# Mutating a nanobody against a YceI-like protein

The target, a YceI-like domain-containing protein: MRLAPALLCLFAATAAAQTDRTWKLTKASLTYHMSHPVHEVDGTSHSALGKGVCHAGTCDFLIAVPVKTFDSGDSNRDLHMLQVTRGAEFPLVTVRVRIAEDRLQQPTLDCDLEVTFSGNTAHYAHVPFQQTVTGEDHHITGTVPATVADFKIPPPSFLMMPIKNEIPIKVDMTWR

The starting binder, a 112-residue nanobody: EVQLVESGGGLVQAGGSLRLSCVASGITGGRELMAWYRQPPGNERDWVATIFYEITIYADSVKGRFTVSRDNAKNTLYLQMNSLEPEDTATYYCWDEKEGIWGQGTLVTVSS

Predicted starting complex, target first:
């Protein structure tokens, strides 16, 4: 008489339930700072979209920000920025980040960023971000040291003088 | 290597509807960001809509009339175009961000 060890193979079916860890951007405030010899401008977007997927210990994040959502408080300036950055043709700033999953537990994240803007891609290595975790929320702050030259954008001029090359972007995001 | 093939273009009266398809062949995964563009006759190519995972973003001129969607099982991106206007006349192109590639386009003509 056989006692088939009976379908203990059923444990294999439960192992197939593993899924990747996913991340979603739930809040964002991205602020560029633009300097000109006679004034300074901040433009802020709250409309960034972001997703991340962690698989086999590596996480891939993709962030997209509609360029038209940056608001400097002056609609003529914002329209001019869209024209200079070719916003009708390139409506999004995109950012790709690949990072080891175990690095996401640290209070300082060093990120390598691949940023595409105005039809050009720039790379920023070892950009530091601060992380504060509250429950499931990961609050991320930092500054991306962007320049107009990185994206081959001719510096806009005002009063026959161009803006400075440096256009740092302050990042304030919440991920879940 | 990936190729994109658009279809579903044609002639339609103003107020009508069309659904465009873009089939990606030679495929691997990772097409989280794709877009539709259009080039009106004699004009530059304009952005129409983007899909980013499940999130959709539209140009102001098409918002409320066009819907982008996809079927990942078929590797197909769709553009549902409703309430078509003569200014929607253009060659419509599919674009894939991962490979930076374009389809060959499908012509949409909207008659008044």
């Amino acid at each position: 008489m056989r006692l088939a060890p009976a379908l203990l193979c059923l444990f294999a079916a439960t192992a197939a339930a593993q899924t990747d860890r996913t991340w979603k951007l739930t809040k964002a405030s991205l602020t560029y700072h633009m300097s000109h010899p006679v004034h300074e401008v901040d433009g802020t977007s709250h409309s960034a979209l972001g997703k991340g997927v962690c698989h086999a210990g590596t996480c891939d994040f993709l962030i997209a920000v509609p360029v038209k959502t940056f608001d400097s408080g002056d609609s003529n300036r914002d329209l001019h920025m869209l024209q200079v950055t070719r916003g009708a043709e390139f409506p999004l700033v995109t950012v790709r980040v690949r990072i080891a999953e175990d690095r996401l537990q640290q209070p300082t994240l060093d990120c390598d960023l691949e940023v595409t803007f105005s039809g050009n891609t720039a790379h920023y290595a070892h950009v530091p971000f601060q992380q504060t975790v509250t429950g499931e929320d990961h609050h991320i702050t930092g500054t991306v040291p962007a320049t107009v030259a990185d994206f081959k954008i001719p510096p806009p001029s005002f009063l026959m003088m161009p803006i400075k090359n440096e256009i740092p972007i302050k990042v304030d995001m919440t991920w879940r | 290597e990936v190729q994109l093939v658009e279809s579903g273009g044609g002639l339609v009266q103003a107020g009508g509807s069309l659904r465009l398809s873009c089939v990606a062949s030679g495929i691997t995964g990772g097409r989280e960001l794709m877009a539709w563009y259009r080039q009106p006759p004699g004009n530059e190519r304009d952005w129409v809509a983007t899909i980013f995972y499940e999130i959709t973003i539209y140009a102001d001129s098409v918002k409320g009339r066009f819907t982008v969607s996809r079927d990942n099982a078929k590797n197909t991106l769709y553009l549902q175009m409703n309430s078509l206007e003569p200014e929607d006349t253009a060659t419509y192109y599919c674009w894939d961000e991962k490979e930076g590639i374009w389809g060959q386009g499908t012509l949409v003509t909207v008659s008044s």

The site lies mostly on the target's strands, where Leu49, Leu62, Ala64, Pro66 and Leu92 offer a nonpolar surface, with Pro91 in an adjoining loop. The target's Lys51, Lys68, Glu89 and Arg96 add charge. The nanobody starts out covering this patch largely with CDR2, the second of its three binding loops, while its Glu54 and Glu97 form salt bridges with the target's Lys51 and Arg96.

Every structure and binding outcome here is computed rather than measured. Numbering runs sequentially along each chain, without an antibody scheme. Mutations are always in the nanobody, and each variant is compared with the parent sequence, the best design up to that point.

## Isoleucine 57 to tyrosine, glutamate 99 to aspartate

Q: What comes of this pair in CDR2 and CDR3?

A: The predicted effect is positive, and the variant becomes the parent sequence. Ile57 rested against the target's Leu92, and the larger tyrosine also reaches Pro66, a good partner for an aromatic ring. Position 99 makes no lasting contact either way. The ring is the likelier cause, though the mutations are not tested separately.

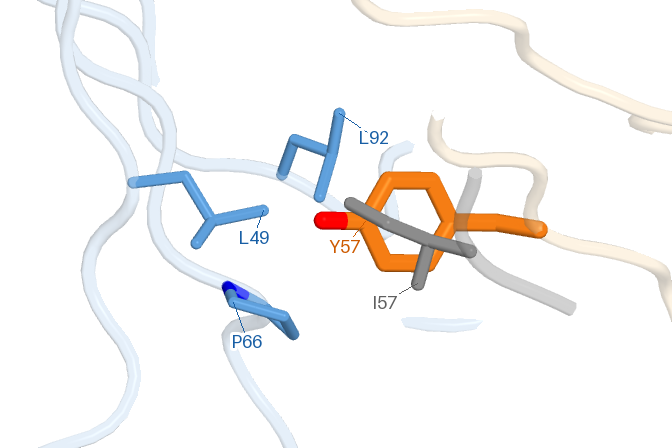
Isoleucine 57 to tyrosine near Leu49, Pro66 and Leu92, with the old side chain gray, the new one orange and target residues blue. In every panel, a dashed line is a polar contact in that particular model; the text goes by what most predictions agree on, which may be fewer bonds.

## Glutamate 32 to aspartate

Q: Does the length of this CDR1 acid matter?

A: Predicted affinity is lower, so the parent sequence stays. Glu32 grazed the target's Leu62 and Arg96, while the shorter aspartate grazes only Leu62. The nanobody's Gly30 also loses its backbone hydrogen bond to Arg96. In this setting, shortening may loosen the loop's hold on the arginine.

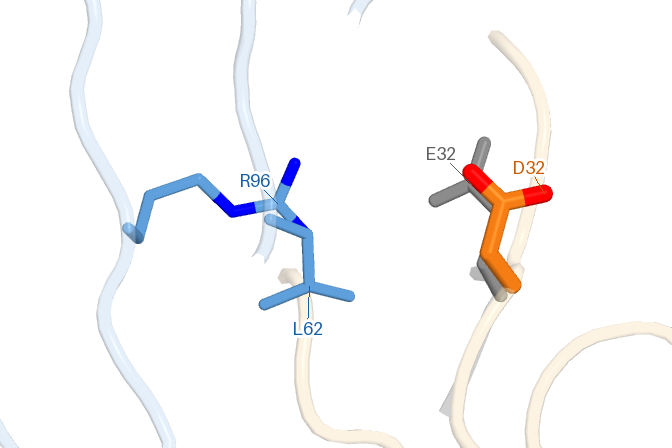
Glutamate 32 to aspartate, with the target's Leu62 and Arg96.

## Glycine 30 to alanine, phenylalanine 52 to aspartate, tyrosine 53 to histidine, tyrosine 57 to asparagine

Q: How do one CDR1 and three CDR2 mutations fare?

A: The variant scores far below the parent sequence and cannot be placed reliably on the target. Besides Gly30's hydrogen bond, the parent had Phe52 against the target's Leu49, Leu62 and Ala64, Tyr53 against Lys51, and Tyr57 against Pro66 and Leu92. Burying a charge among leucines is probably costly, but no single mutation can be blamed.

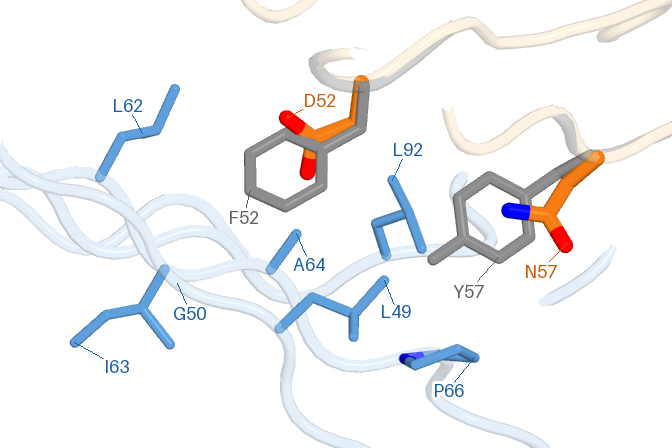
Phenylalanine 52 to aspartate and tyrosine 57 to asparagine, overlaid on the parent's pose near the target's Leu49, Leu62, Pro66 and Leu92.

## Tyrosine 53 to leucine, tyrosine 57 to histidine

Q: What happens when both CDR2 tyrosines are replaced?

A: Predicted affinity is much lower, and no dependable pose emerges. Leucine lacks the flat face that Tyr53 laid against the target's Lys51, and histidine offers Pro66 and Leu92 a smaller, more polar ring. Either change could be responsible.

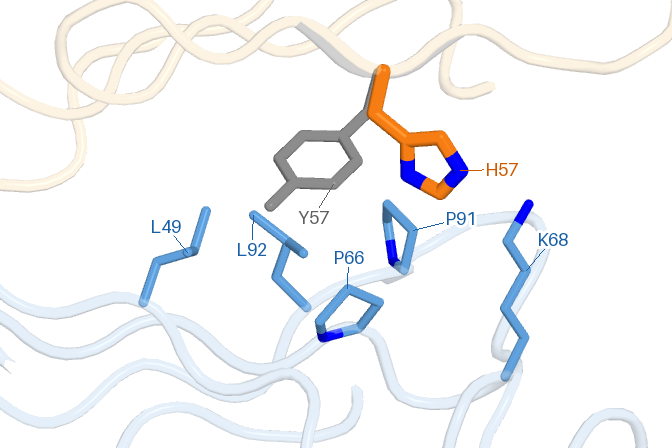
Tyrosine 57 to histidine, overlaid on the parent's pose by the target's Pro66 and Leu92.

## Glycine 30 to phenylalanine, leucine 33 to alanine

Q: Can CDR1 gain bulk at one position and shed it at another?

A: The pair is predicted to diminish binding sharply, leaving the pose uncertain. Gly30 bonded to the target's Arg96 through its backbone, which phenylalanine may constrain. Alanine, meanwhile, may be too short to replace Leu33 against the target's Thr94.

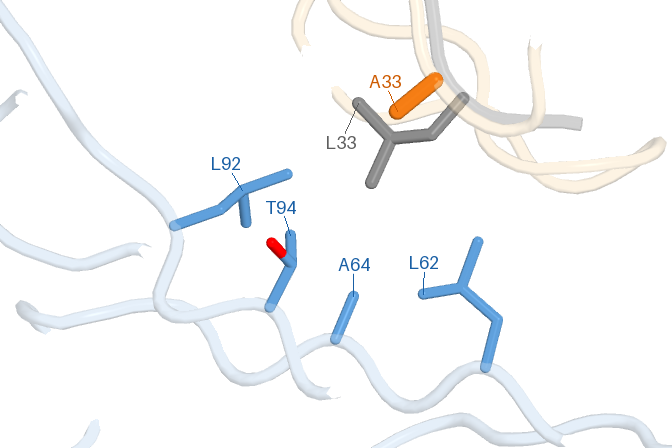
Leucine 33 to alanine, with the target's Leu62, Leu92 and Thr94.

## Threonine 50 to isoleucine, phenylalanine 52 to valine

Q: How do two branched hydrocarbon side chains do in CDR2?

A: The predicted effect is negative. Ile50 sits against the target's Leu92, which threonine only brushed, but Val52 keeps Leu62 while giving up Leu49 and Ala64. The nanobody's Gly30 also loses its bond to Arg96, and its Trp47 leaves Glu89. These losses seem to outweigh the added packing.

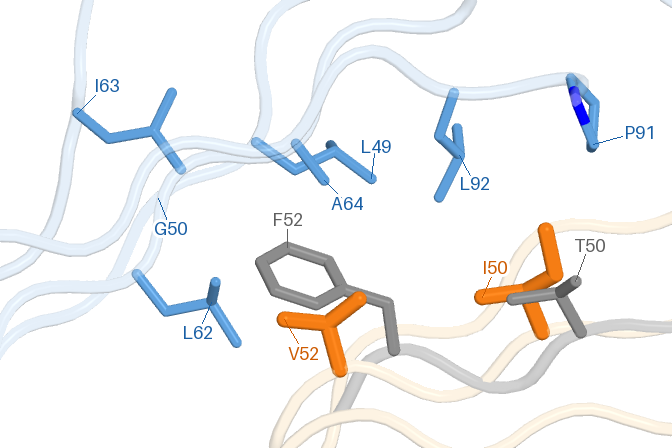
Phenylalanine 52 to valine and threonine 50 to isoleucine, among the target's Leu49, Leu62, Ala64 and Leu92.

## Glutamate 32 to aspartate, phenylalanine 52 to leucine, tyrosine 53 to phenylalanine, glycine 100 to aspartate

Q: What follows from mutating all three loops?

A: Predicted affinity is higher, and all four mutations enter the parent sequence. Asp32 now forms a salt bridge with the target's Lys51. Leu52 keeps Leu49 and Ala64 but releases Leu62. Phe53, without tyrosine's hydroxyl, spreads from Lys51 onto Leu49 and Gly50. Position 100 still has no stable contact.

The gain comes despite losing the hydrogen bonds from the nanobody's Gly30 to Arg96 and from its Tyr37 to the Glu89 backbone. No one mutation can take credit. Since Asp32 alone was unfavorable, its value may depend on its neighbors.

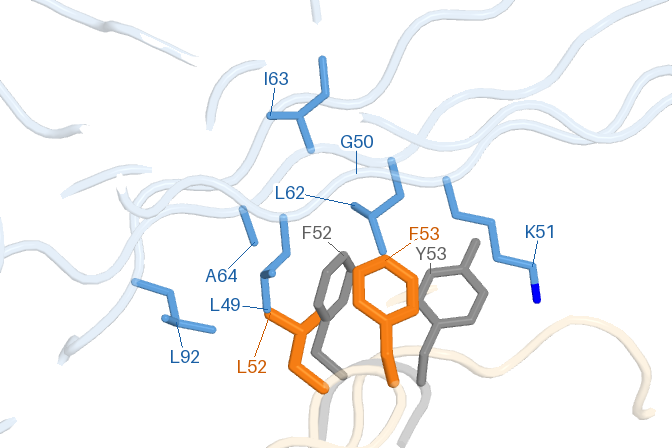
Phenylalanine 52 to leucine and tyrosine 53 to phenylalanine, beside the target's Leu49, Gly50, Lys51 and Ala64.

## Threonine 50 to aspartate, leucine 52 to glutamine, isoleucine 55 to glutamine, tyrosine 57 to aspartate

Q: What does a more polar CDR2 do?

A: It scores far below the parent sequence, with no trustworthy pose. The replaced residues met the target's Leu49, Ala64, Pro66 and Leu92. That surface offers acids and amides little in exchange for the water they would shed, which plausibly explains the drop.

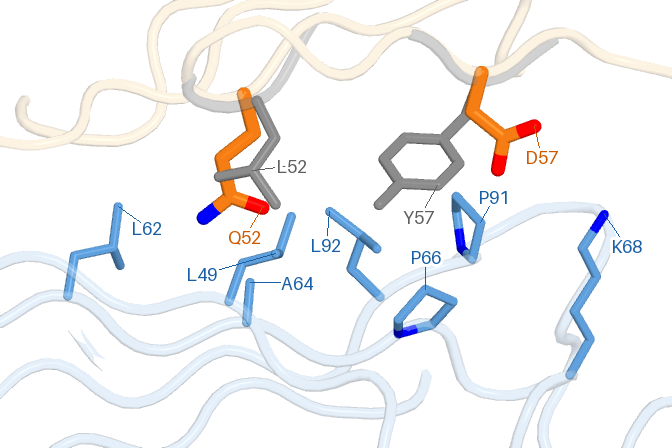
Leucine 52 to glutamine and tyrosine 57 to aspartate, overlaid on the parent's pose near the target's Leu49, Ala64, Pro66 and Leu92.

## Threonine 50 to valine, phenylalanine 53 to lysine, isoleucine 55 to proline, tyrosine 57 to histidine

Q: How does CDR2 respond to this mixed set?

A: The predicted effect is strongly negative, and the binder's placement is unclear. Lys53 would put a positive charge where phenylalanine lay against the target's Lys51. Proline may bend the loop where Ile55 met Leu49, and the tyrosine over Pro66 is gone too. Their shares cannot be separated.

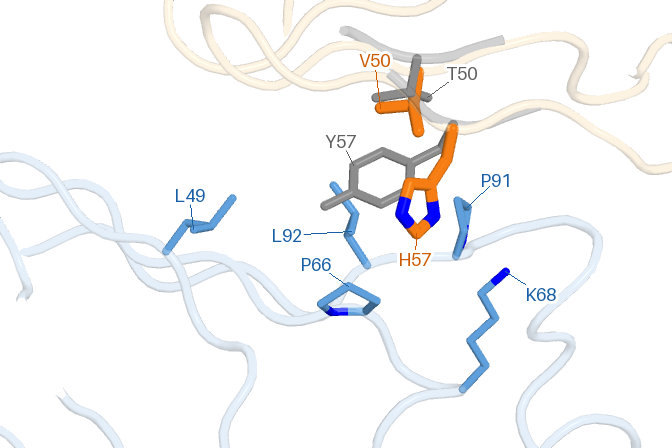
Tyrosine 57 to histidine and threonine 50 to valine, overlaid on the parent's pose by the target's Pro66 and Leu92.

## Phenylalanine 53 to leucine

Q: Can leucine stand in for this CDR2 ring?

A: Predicted affinity is far lower, and the modelled pose becomes unreliable. Phe53 covered the target's Leu49, Gly50 and Lys51. This lone mutation suggests that being hydrophobic is not enough: glycine has no side chain, so a broad, flat ring may fit especially well over it.

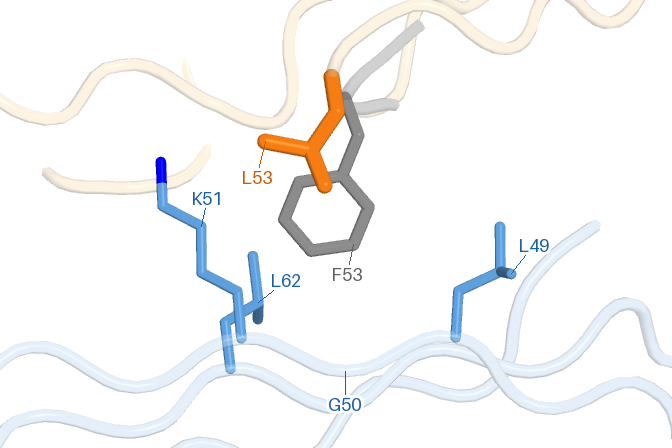
Phenylalanine 53 to leucine, overlaid on the parent's pose at the target's Leu49, Gly50, Lys51 and Leu62.

## Isoleucine 55 to lysine

Q: What does a positive charge do at this CDR2 position?

A: It is predicted to boost binding, and Lys55 joins the parent sequence. Like isoleucine, it rests on the target's Leu49, probably using its hydrocarbon stem while the charged tip stays in water. No salt bridge appears, and the nanobody's Tyr57 loses touch with Leu92, so the contacts do not explain the gain.

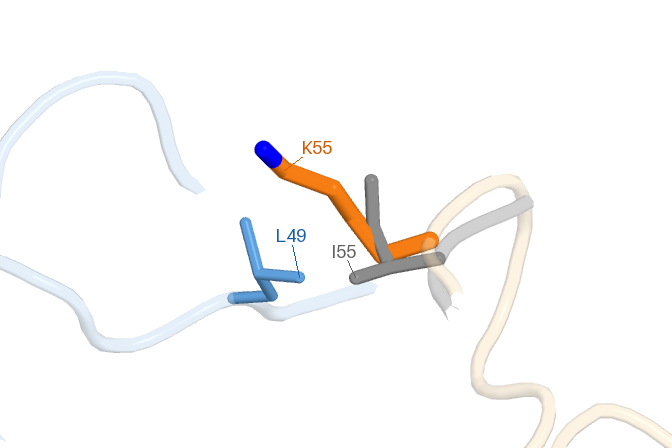
Isoleucine 55 to lysine, beside the target's Leu49.

## Phenylalanine 53 to aspartate, lysine 55 to valine

Q: How does CDR2 fare with an acid at 53 and valine at 55?

A: The variant scores well below the parent sequence and has no convincing pose. By now Phe53 also touches the target's Leu62. Aspartate might pair with Lys51, but could hardly replace the ring's packing. Shortening residue 55 against Leu49 may contribute too.

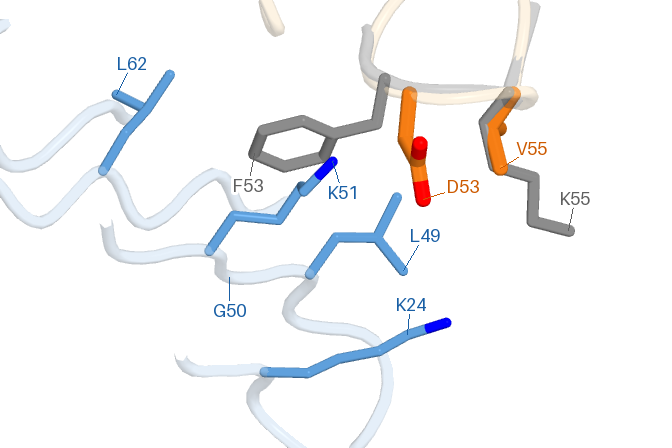
Phenylalanine 53 to aspartate and lysine 55 to valine, near the target's Leu49, Gly50, Lys51 and Leu62.

## Phenylalanine 53 to alanine

Q: What if this side chain is trimmed to a methyl group?

A: The predicted effect is heavily negative, with no secure placement. Alanine cannot span the target's Leu49, Gly50, Lys51 and Leu62. Together with the leucine result, this points to the ring as an anchor.

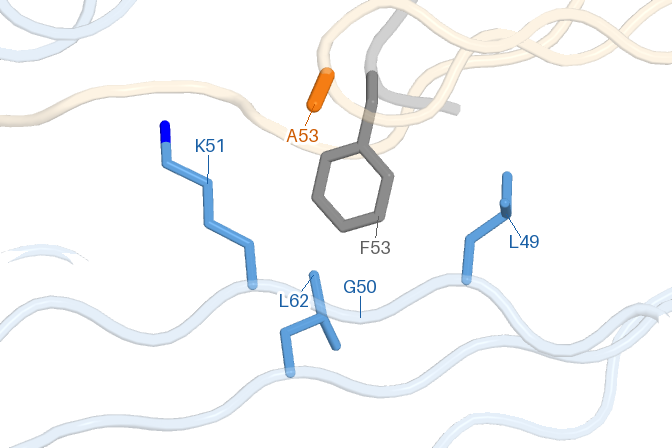
Phenylalanine 53 to alanine, with the target's Leu49, Gly50, Lys51 and Leu62.

## Leucine 33 to valine, threonine 50 to glutamine, phenylalanine 53 to glycine, glutamate 97 to serine

Q: How does this set across the three loops compare?

A: Predicted affinity is much lower, and the pose is unresolved. Losing the Phe53 ring could be enough. In addition, valine shortens the side chain now resting on the target's Leu92, glutamine adds polar bulk nearby, and serine cannot keep Glu97's salt bridge with Arg96.

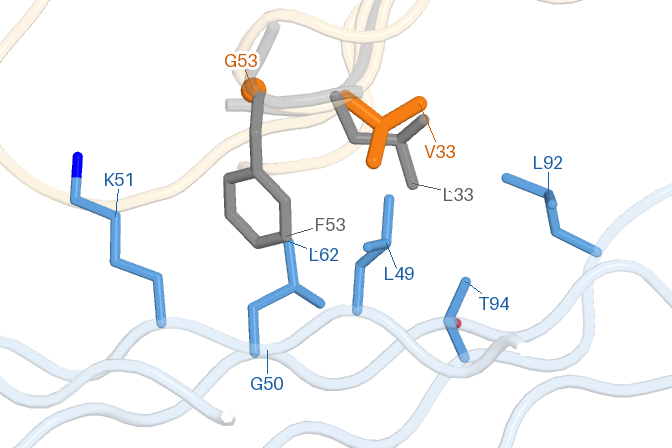
Phenylalanine 53 to glycine and leucine 33 to valine, overlaid on the parent's pose near the target's Leu49, Lys51, Leu62 and Leu92.

## Threonine 50 to valine

Q: Does swapping a hydroxyl for a methyl matter here in CDR2?

A: The swap is predicted to diminish binding greatly. The two residues have similar shapes and both only skim the target's Leu92, so the contacts give no explanation. The hydroxyl might support the nanobody's own structure, but that is a guess.

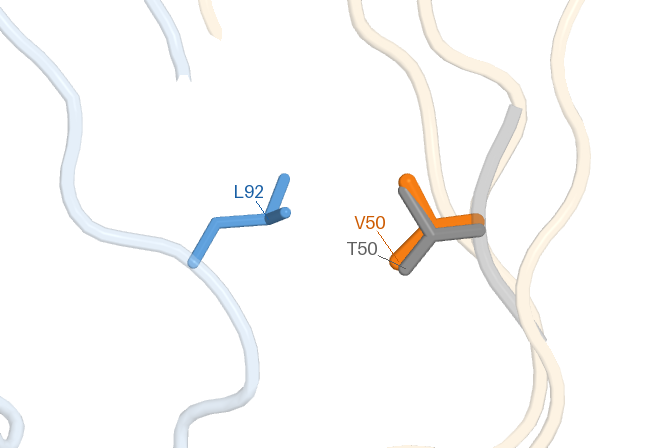
Threonine 50 to valine, beside the target's Leu92.

## Leucine 33 to threonine, threonine 50 to valine, leucine 52 to serine, phenylalanine 53 to tyrosine

Q: What happens when tyrosine returns alongside three other mutations?

A: The variant scores far below the parent sequence, without a credible pose. Tyrosine served at 53 in earlier parents, so suspicion falls more on the rest. Val50 was unfavorable alone, and small polar residues replace the leucines that met the target's Leu92, Leu49 and Ala64.

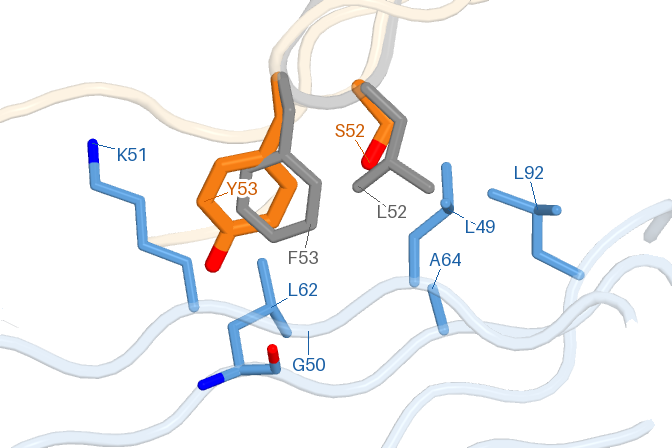
Phenylalanine 53 to tyrosine and leucine 52 to serine, overlaid on the parent's pose by the target's Leu49, Gly50, Lys51 and Ala64.

## Glycine 29 to glutamate

Q: What does another acid in CDR1 do?

A: Predicted affinity is essentially unchanged, and the parent sequence stays. Neither residue makes a persistent contact with the target, so the charge probably just faces water.

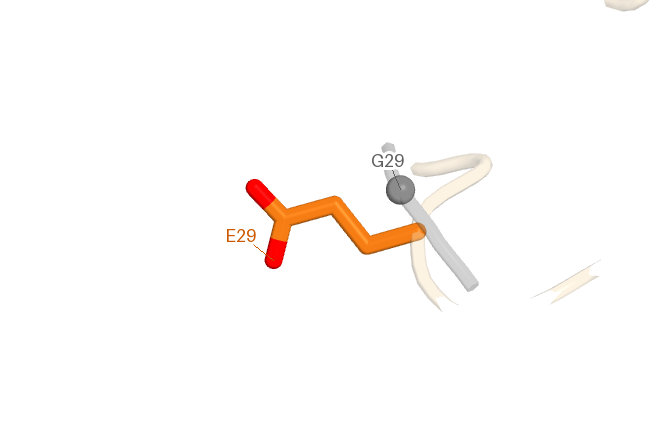
Glycine 29 to glutamate, with no target residue near enough to draw.

## Leucine 33 to alanine, leucine 52 to serine, phenylalanine 53 to methionine, tyrosine 57 to histidine

Q: How do these four replacements in CDR1 and CDR2 fare?

A: The predicted effect is strongly negative, and the binder finds no clear position. The mutations thin the packing against the target's Leu92, Leu49, Ala64 and Pro66, and flexible methionine replaces the ring over Gly50. The damage is probably shared.

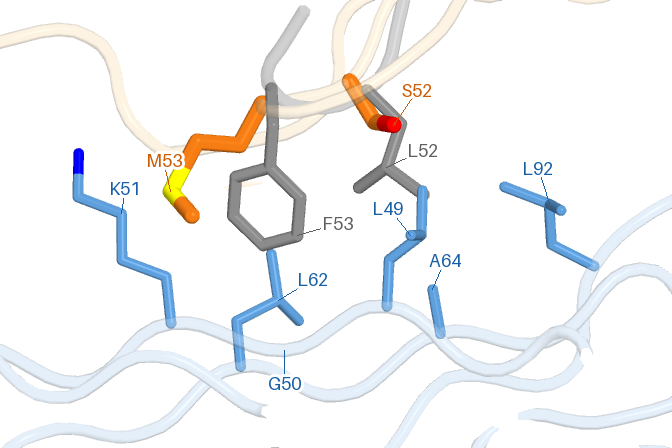
Phenylalanine 53 to methionine and leucine 52 to serine, overlaid on the parent's pose near the target's Leu49, Gly50, Leu62 and Ala64.

## The final design

The best design is the variant that introduced Lys55: EVQLVESGGGLVQAGGSLRLSCVASGITGGRDLMAWYRQPPGNERDWVATILFEKTYYADSVKGRFTVSRDNAKNTLYLQMNSLEPEDTATYYCWDEKDDIWGQGTLVTVSS

It differs from the start by Asp32, Leu52, Phe53, Lys55, Tyr57, Asp99 and Asp100. Its predicted affinity is far higher, though confidence in the modelled interface is only moderate.

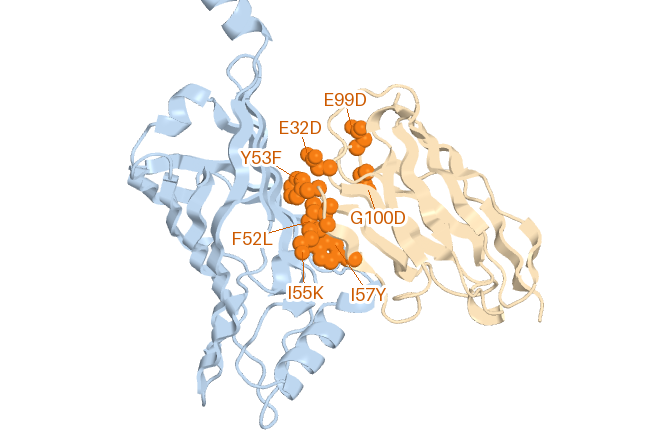
The final complex, with the target pale blue, the nanobody pale orange and the mutated side chains as orange spheres.

## What this target wants from a binder

The predictions favor nonpolar cover for the target's strands, supplied mainly by CDR2. The clearest preference is an aromatic ring at binder position 53, with phenylalanine lying over the target's Leu49, Gly50, Lys51 and Leu62. Around it sit Leu52 against Leu49 and Ala64, Tyr57 against Pro66, Leu33 against Leu92, and framework Trp47 against Glu89 and Pro91. Apart from the untested Trp47, the evidence for these comes from combined mutations. Single mutations favor threonine over valine at 50 and lysine over isoleucine at 55.

The favored design also pairs its Asp32 and Glu97 with the target's Lys51 and Arg96, although Asp32 appears to depend on context. Its Glu44 and Lys63 remain near like charges, the target's Glu89 and Lys68, at an untested cost.

The predictions argue against removing the ring at 53, putting small or polar residues at 33, 52 and 57, and assuming that a swap of similar shape at 50 is harmless.